Student: The target is a PepSY domain-containing protein from Actinomycetota, possibly just one domain of it: MEVSKKRASQLVGLSERASELCAEINGWGYRVVQRDGEDFAVTMDYRSNRINVKIKDDEVTEVTVG

The starting nanobody, numbered sequentially along its chain, is: QVQLVESGGGSVQAGGSLRLSCAASGNILSMEYLGWFRQGPGKEREGVASILISERVAYYTDSVKGRFTISQDNAKNTIYLQMNSLKPEDTAMYFCAGEEPRPRGPYSGIQWDYWGRGTQVTVSS

Predicted structure:
């Protein structure tokens, strides 16, 4: 199932824990690609049902689909 | 170490309501997440509703939004699932599940380490 970009963008501002719970119930894949400035190694694949989040101070600052 | 016990299941006609309870053996505030899952005949288990205990923030799968409400009663160490406007497709074994706080790693994922035995909900047309 494809992630709605509009719905996914609504995660901006949520705590990391809250954003993860929201993604889980929607059946979306969830991964953190950056936390507090630290980039994580991630796969180079694309998945239309996965969100990638950046976290700063326990807050989602950016969400992308892929 | 935490035991979760569901109750409140039963048979009901379409359009009816049921309220499920999930009682925890310990302090519910020691949990990070609690939630309801269900498994229908011949189907994989799916999430229904979940709550972040510390923030009291709830999330629902699309098929139940507007009909089901999860709530938490800290004094009774219990969460509830109020199910209204029930449909035959809601027929399933309903499970309570939980996750304790754990350190964050490079990748996050909810593991749902604790599970109840389930309570059956049957909705007839």
């Amino acid at each position: 199932m494809e992630v709605s970009k509009k719905r996914a963008s609504q995660l901006v501002g949520l705590s990391e824990r809250a954003s993860e719970l929201c993604a889980e119930i929607n059946g979306w894949g969830y991964r953190v690609v950056q936390r507090d400035g630290e980039d994580f190694a991630v796969t180079m694949d694309y998945r239309s049902n996965r969100i990638n989040v950046k976290i700063k101070d326990d807050e989602v600052t950016e969400v992308t689909v892929g | 170490q935490v035991q979760l016990v569901e109750s409140g299941g039963g048979s009901v006609q379409a359009g009816g309501s049921l309220r499920l309870s999930c009682a925890a053996s310990g302090n519910i505030l020691s949990m990070e997440y609690l939630g309801w899952f269900r498994q229908g005949p011949g189907k994989e288990r799916e999430g229904v509703a979940s709550i972040l205990i510390s923030e009291r923030v709830a999330y629902y799968t699309d098929s139940v939004k507007g009909r089901f409400t999860i709530s938490q009663d800290n004094a009774k160490n219990t969460i509830y699932l109020q199910m209204n406007s029930l449909k035959p497709e809601d027929t399933a074994m309903y499970f309570c599940a939980g996750e304790e706080p754990r350190p964050r790693g490079p990748y996050s994922g909810i593991q749902w380490d604790y599970w109840g035995r389930g309570t059956q909900v049957t909705v007839s047309s």

Tutor: All the structures and binding effects here are computed, not measured.

Student: The first candidate puts G109R and I110D into the binder's CDR3. Do they weaken or strengthen binding?

Tutor: They are predicted to weaken it greatly. In the starting design, the backbones of both residues hydrogen-bond to target E20, and I110 rests against target E20, L21 and E24. The candidate has no reliable pose. Aspartate may be repelled by those glutamates and arginine may crowd the loop, but their effects can't be separated.

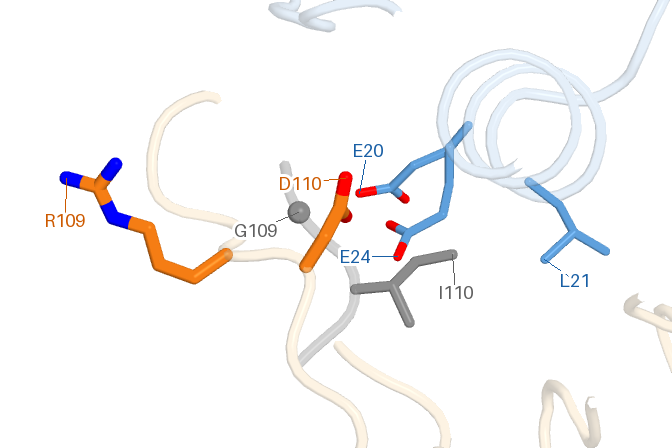
G109R and I110D overlaid on the earlier pose near target E20, L21 and E24, with old side chains gray, new ones orange and target residues blue. Each close-up shows one of several predicted models, with close polar atoms joined by dashes; the description keeps to bonds found in a majority of the models.

Student: After L52M in CDR2, does the binder attach better?

Tutor: No, it is predicted to attach less well. L52 lies against target R17 and A18, while the methionine version can't be placed with confidence. A longer, more flexible side chain may fit poorly against this helix.

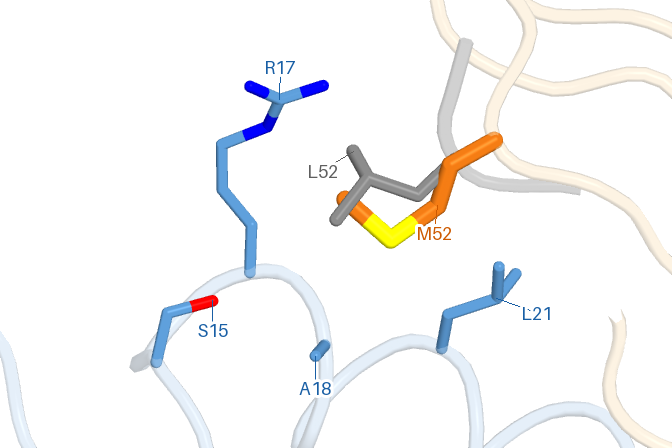
L52M beside target S15, R17, A18 and L21.

Student: What do Y33W in CDR1 and S108D in CDR3 do to affinity?

Tutor: They lower predicted affinity sharply. Y33 touches target R17 and L21 and hydrogen-bonds to the R17 backbone, while S108 only grazes a patch that includes target E16 and E20. The new pose is uncertain. Tryptophan's bulk, its lack of a hydroxyl, or aspartate's charge near those glutamates could be responsible.

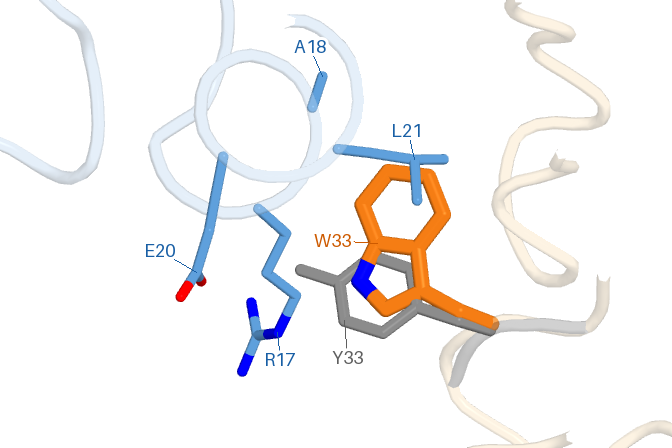
Y33W overlaid on the earlier pose near target R17, A18, E20 and L21.

Student: With R104Q and G109A in CDR3, is binding stronger or weaker?

Tutor: Weaker, by prediction. R104 forms a salt bridge with target E20, though it also lies against the like-charged target R17. Glutamine can't keep that bridge, and alanine may restrict the backbone through which G109 bonds to E20. With no dependable pose, either explanation is tentative.

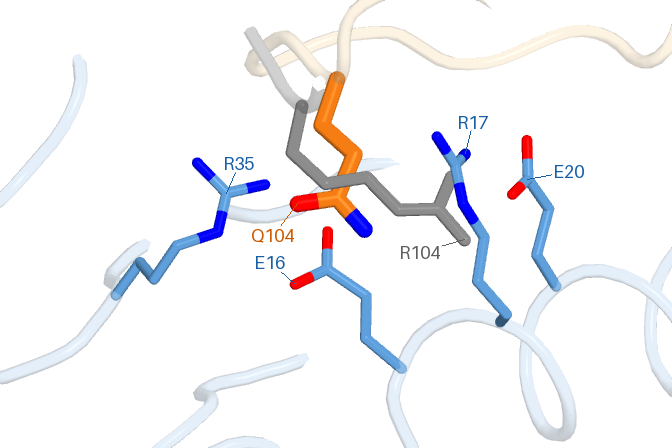
R104Q beside target E16, R17, E20 and R35.

Student: Does P106F in CDR3 weaken or strengthen binding?

Tutor: It weakens predicted binding. P106 sits against target F40. Phenylalanine might seem a natural partner for that ring, but no convincing pose emerges. Proline's compact, rigid shape may help organize the loop.

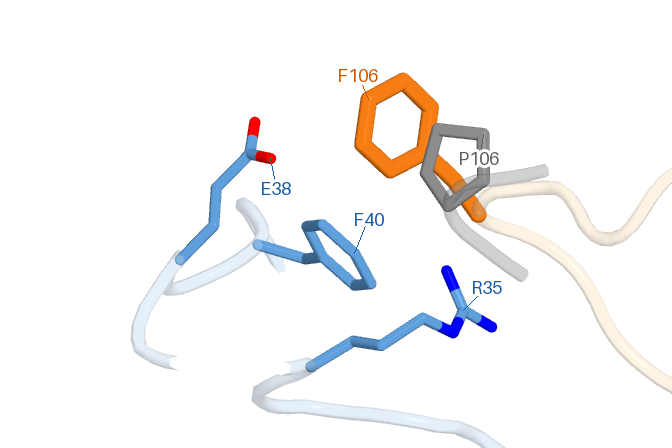
P106F beside target R35, E38 and F40.

Student: Does the binder attach better with S50M and Y59I in CDR2?

Tutor: Yes, it is predicted to attach far better. S50 touches only target L21, whereas M50 also reaches target E24 and I25. I59 keeps tyrosine's contacts with target L21, C22 and I25, and the binder's framework T61 now meets I25. The pair probably covers this largely hydrophobic helix face more snugly. Both mutations enter the running best.

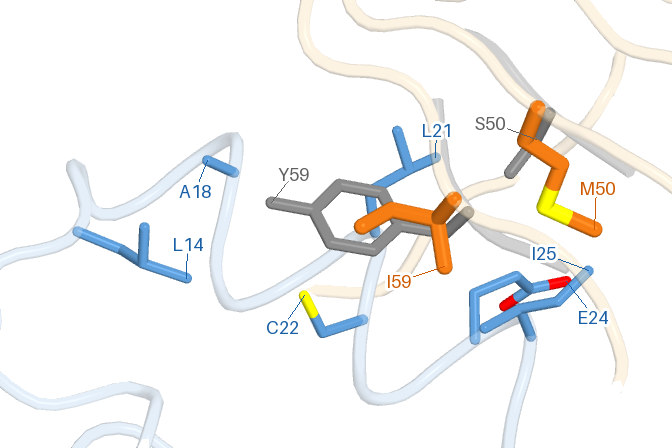
S50M and Y59I beside target L21, C22, E24 and I25.

Student: What does R102K in CDR3 do to affinity?

Tutor: Nothing meaningful; predicted affinity holds steady. R102's salt bridge with target E20 gives way to a backbone hydrogen bond between K102 and target R17. The exchange seems about even, and the running best keeps arginine.

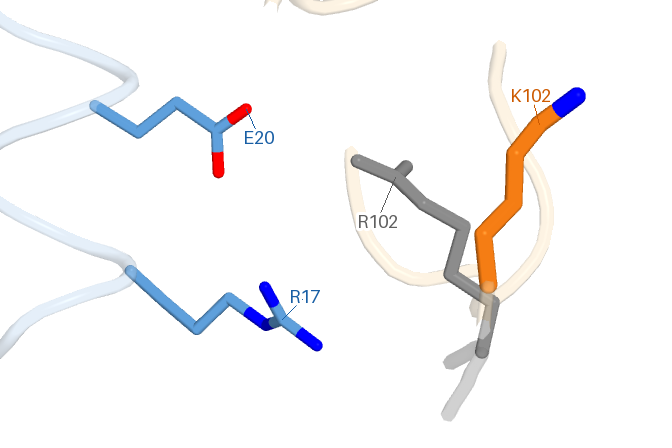
R102K beside target R17 and E20.

Student: Is binding stronger or weaker with V57W in CDR2?

Tutor: Stronger, the prediction says. Valine only brushes target A18 and L21, but tryptophan lies across both and extends to target L14 and C22. The binder's S108 also settles against target E20 and Y30. The broad ring probably buries hydrophobic surface that valine leaves exposed. W57 joins the running best.

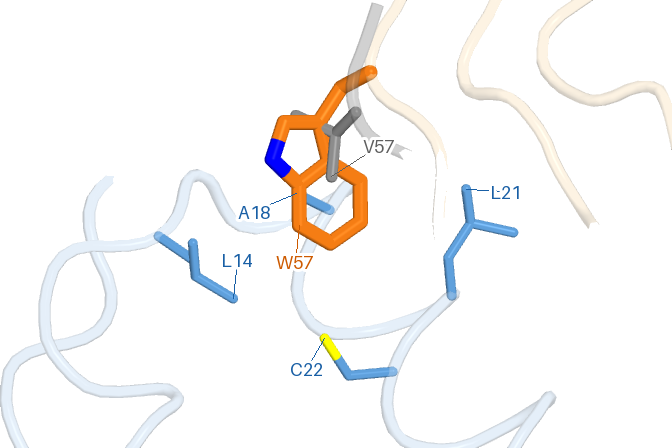
V57W beside target L14, A18, L21 and C22.

Student: Do P106W and W112R in CDR3 weaken or strengthen binding?

Tutor: They weaken it severely in the prediction, leaving no trustworthy pose. P106 rests on target F40, while W112 covers target L21 and E24 and hydrogen-bonds to E24. Arginine could pair with that glutamate but would cover leucine poorly. A large ring at 106 is also suspect, given P106F.

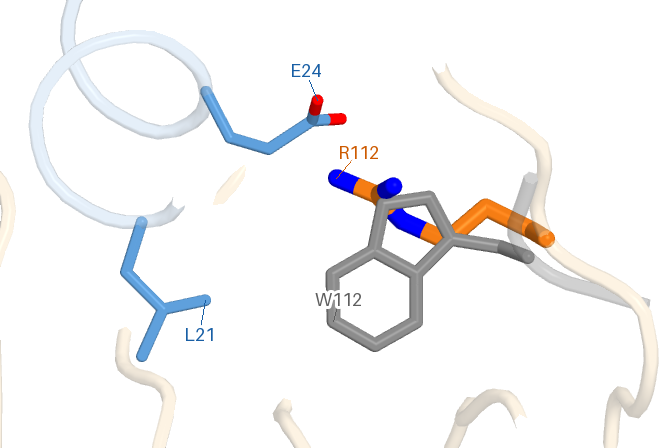
W112R overlaid on the earlier pose near target L21 and E24.

Student: After Y107L in CDR3, does the binder attach better?

Tutor: No, it is expected to attach about as before. Y107 touches target R31 and hydrogen-bonds to the backbone of target A41, whereas leucine makes no lasting contact. Those interactions apparently add little, though the running best retains tyrosine.

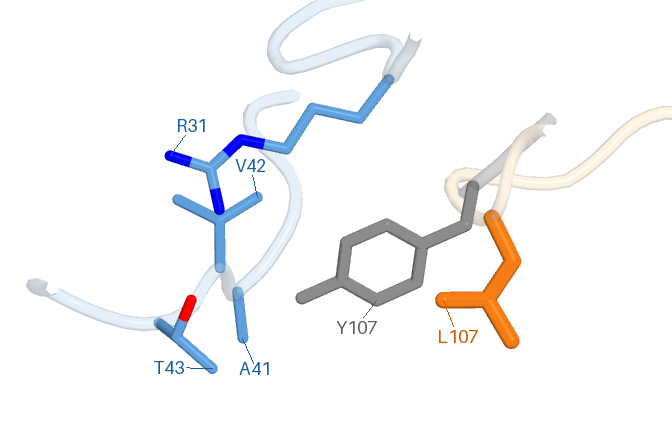
Y107L beside target R31, A41, V42 and T43.

Student: What do W57L in CDR2 and S108F in CDR3 do to affinity?

Tutor: They lower computed affinity. Of the target residues under W57, leucine keeps A18 and loses L14, L21 and C22. F108 gives up serine's hydrogen bond to target E20 and its contact with target Y30. Either loss could matter, and a new contact between binder Y107 and target V42 doesn't appear to compensate.

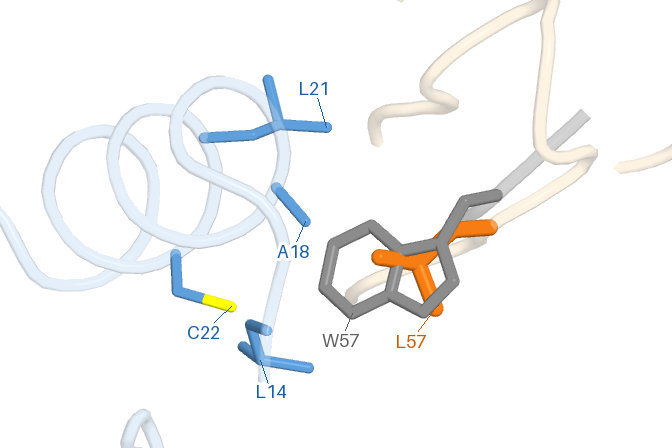
W57L beside target L14, A18, L21 and C22.

Student: With L52F in CDR2 and Y107R in CDR3, is binding stronger or weaker?

Tutor: Much weaker, as modelled, and the pose is unresolved. Phenylalanine may be too large for leucine's place against target R17 and A18. Arginine at 107 could be repelled by target R31, which tyrosine touches. Neither can be blamed alone.

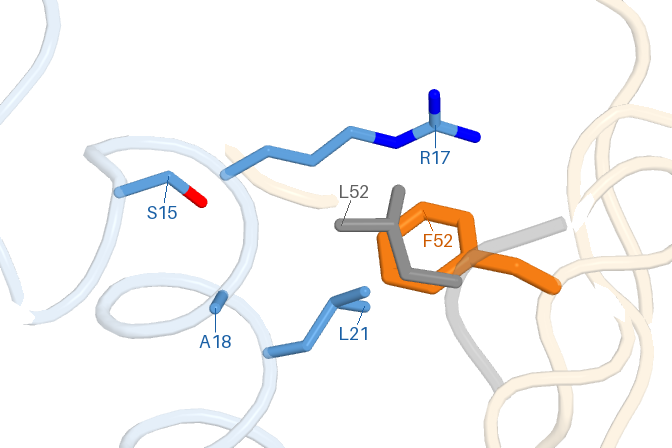
L52F beside target S15, R17, A18 and L21.

Student: Do L52V in CDR2 and E100P in CDR3 weaken or strengthen binding?

Tutor: They strengthen predicted binding. V52 keeps leucine's contact with target R17 and trades target A18 for L21, which binder W57 stops touching. Position 100 has no stable target contact before or after, so proline may act through loop shape. Binder R104 exchanges a salt bridge with target D58 for one with E20, and a backbone hydrogen bond replaces its like-charge encounter with target R35. The credit can't be divided, and both mutations pass into the running best.

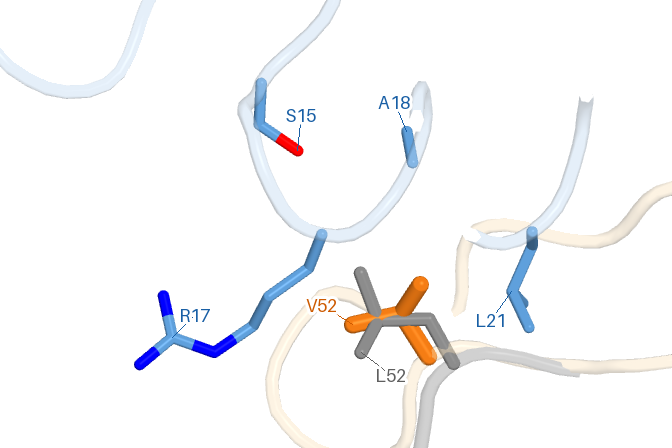
L52V beside target S15, R17, A18 and L21.

Student: Does the binder attach better with Y33V in CDR1 and Y107W in CDR3?

Tutor: No, it is predicted to attach less well. Both tyrosines hydrogen-bond to target E20 in the running best. V33 keeps target L21 but loses R17 and E20, and W107 shifts to target R31 and V42. Binder R104 also loses its E20 bridge. Thinning the bonds around E20 plausibly costs more than is gained from a new bridge between binder E99 and target R17.

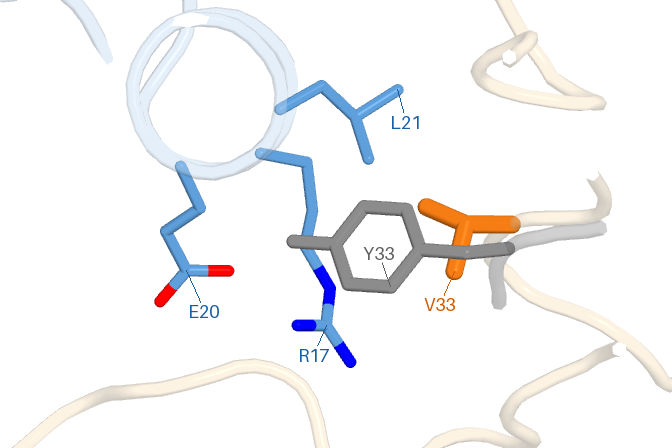
Y33V beside target R17, E20 and L21.

Student: What do M50S and W57V, which restore starting residues in CDR2, do to affinity?

Tutor: They lower it in the prediction. Serine holds on to target L21 but loses E24 and I25. Valine merely skims target A18, giving up L14 and C22. This fits the idea that the helix face favors broad hydrophobic coverage.

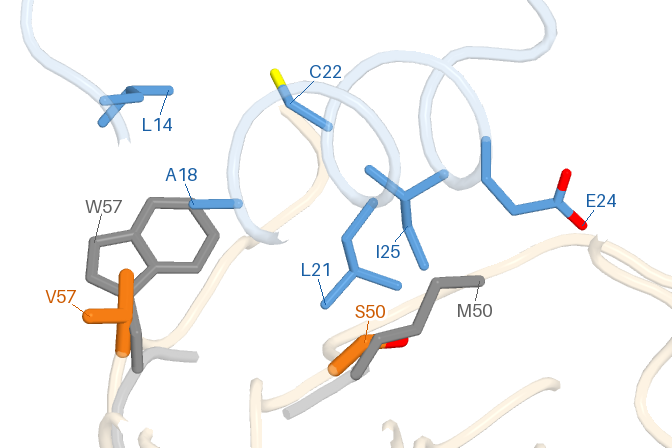
M50S and W57V beside target L14, A18, L21, C22, E24 and I25.

Student: Is binding stronger or weaker with V52T and I59M in CDR2?

Tutor: Far weaker, by prediction. Threonine keeps valine's contacts with target R17 and L21, but brings a polar hydroxyl near the leucine. M59 retains target C22 and I25 while losing L21, and binder T61 loses I25. Both mutations may degrade the hydrophobic fit.

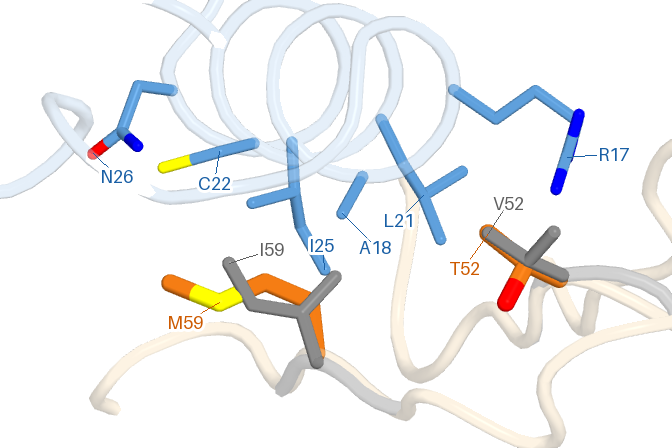
V52T and I59M beside target R17, L21, C22 and I25.

Student: Does I59M alone weaken or strengthen binding?

Tutor: It weakens predicted binding. Methionine again misses target L21, which isoleucine reaches, although binder W57 regains that contact and binder E55 forms a salt bridge with target R17. Branched isoleucine probably fits more closely. The decline is smaller than with V52T included, suggesting that threonine carries its own cost.

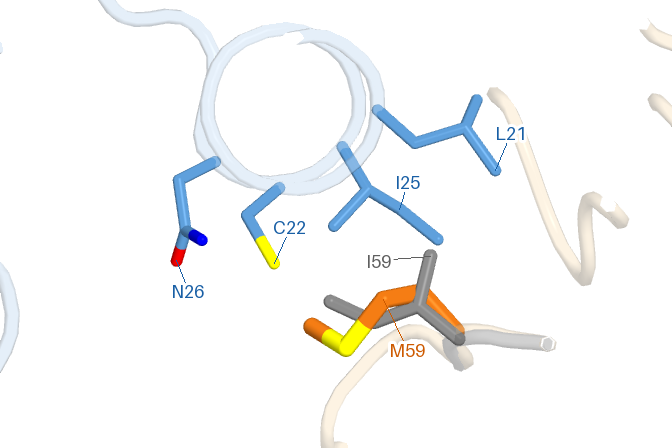
I59M beside target L21, C22, I25 and N26.

Student: After E55L in CDR2, does the binder attach better?

Tutor: No, it is predicted to attach far less well, with no credible pose. E55 hydrogen-bonds to target S15 while lying near the like-charged target D58. Leucine removes that repulsion but can't make the bond, so the polar contact seems to matter more.

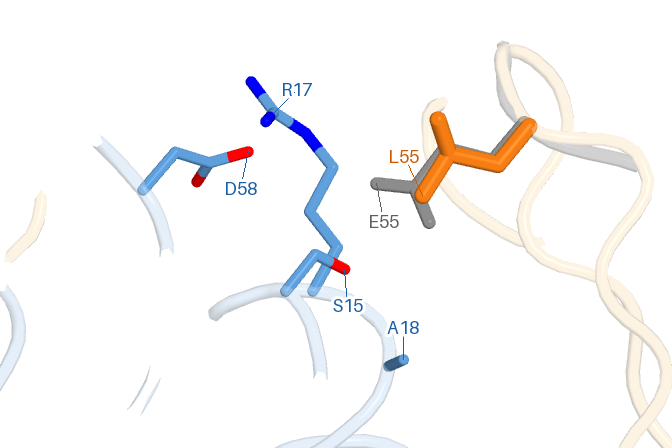
E55L overlaid on the earlier pose near target S15, R17, A18 and D58.

Student: Which design is best overall?

Tutor: The one carrying S50M, L52V, V57W, Y59I and E100P. It has a confidently modelled interface and is predicted to bind far better than the start. Its sequence is: QVQLVESGGGSVQAGGSLRLSCAASGNILSMEYLGWFRQGPGKEREGVAMIVISERWAIYTDSVKGRFTISQDNAKNTIYLQMNSLKPEDTAMYFCAGEPPRPRGPYSGIQWDYWGRGTQVTVSS

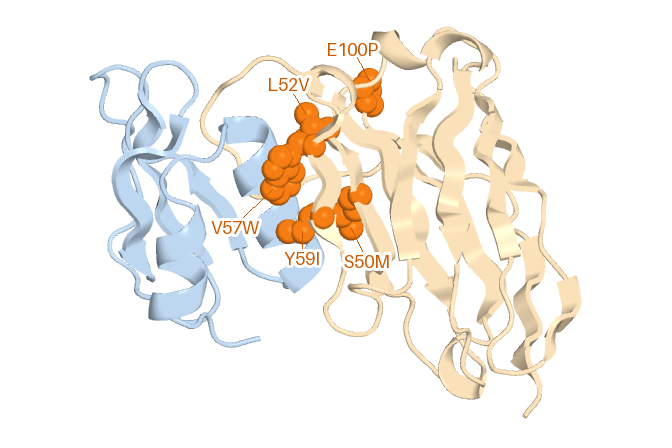
The final complex, with the target pale blue, the binder pale orange and side chains that differ from the start as orange spheres.

Student: What does this target want from a binder?

Tutor: The predictions favor hydrophobic coverage of target L14, A18, L21, C22 and I25. In the binder, that means long methionine at 50, broad tryptophan at 57, branched isoleucine at 59 and small, nonpolar valine at 52, with W112 covering target L21 and E24.

They also favor polar partners around that patch: binder E55 for target S15, and Y33 and R104 for target E20. Compact P106 suits target F40. Lysine at 102 and leucine at 107 appear tolerated where they are tried.

They disfavor methionine at 52 or 59, leucine at 55 and phenylalanine at 106. With less certainty, because the evidence comes from paired mutations, they also argue against shrinking 50 or 57, placing bulky or polar groups at 52, replacing G109, and adding acidic side chains near target E20 and E24.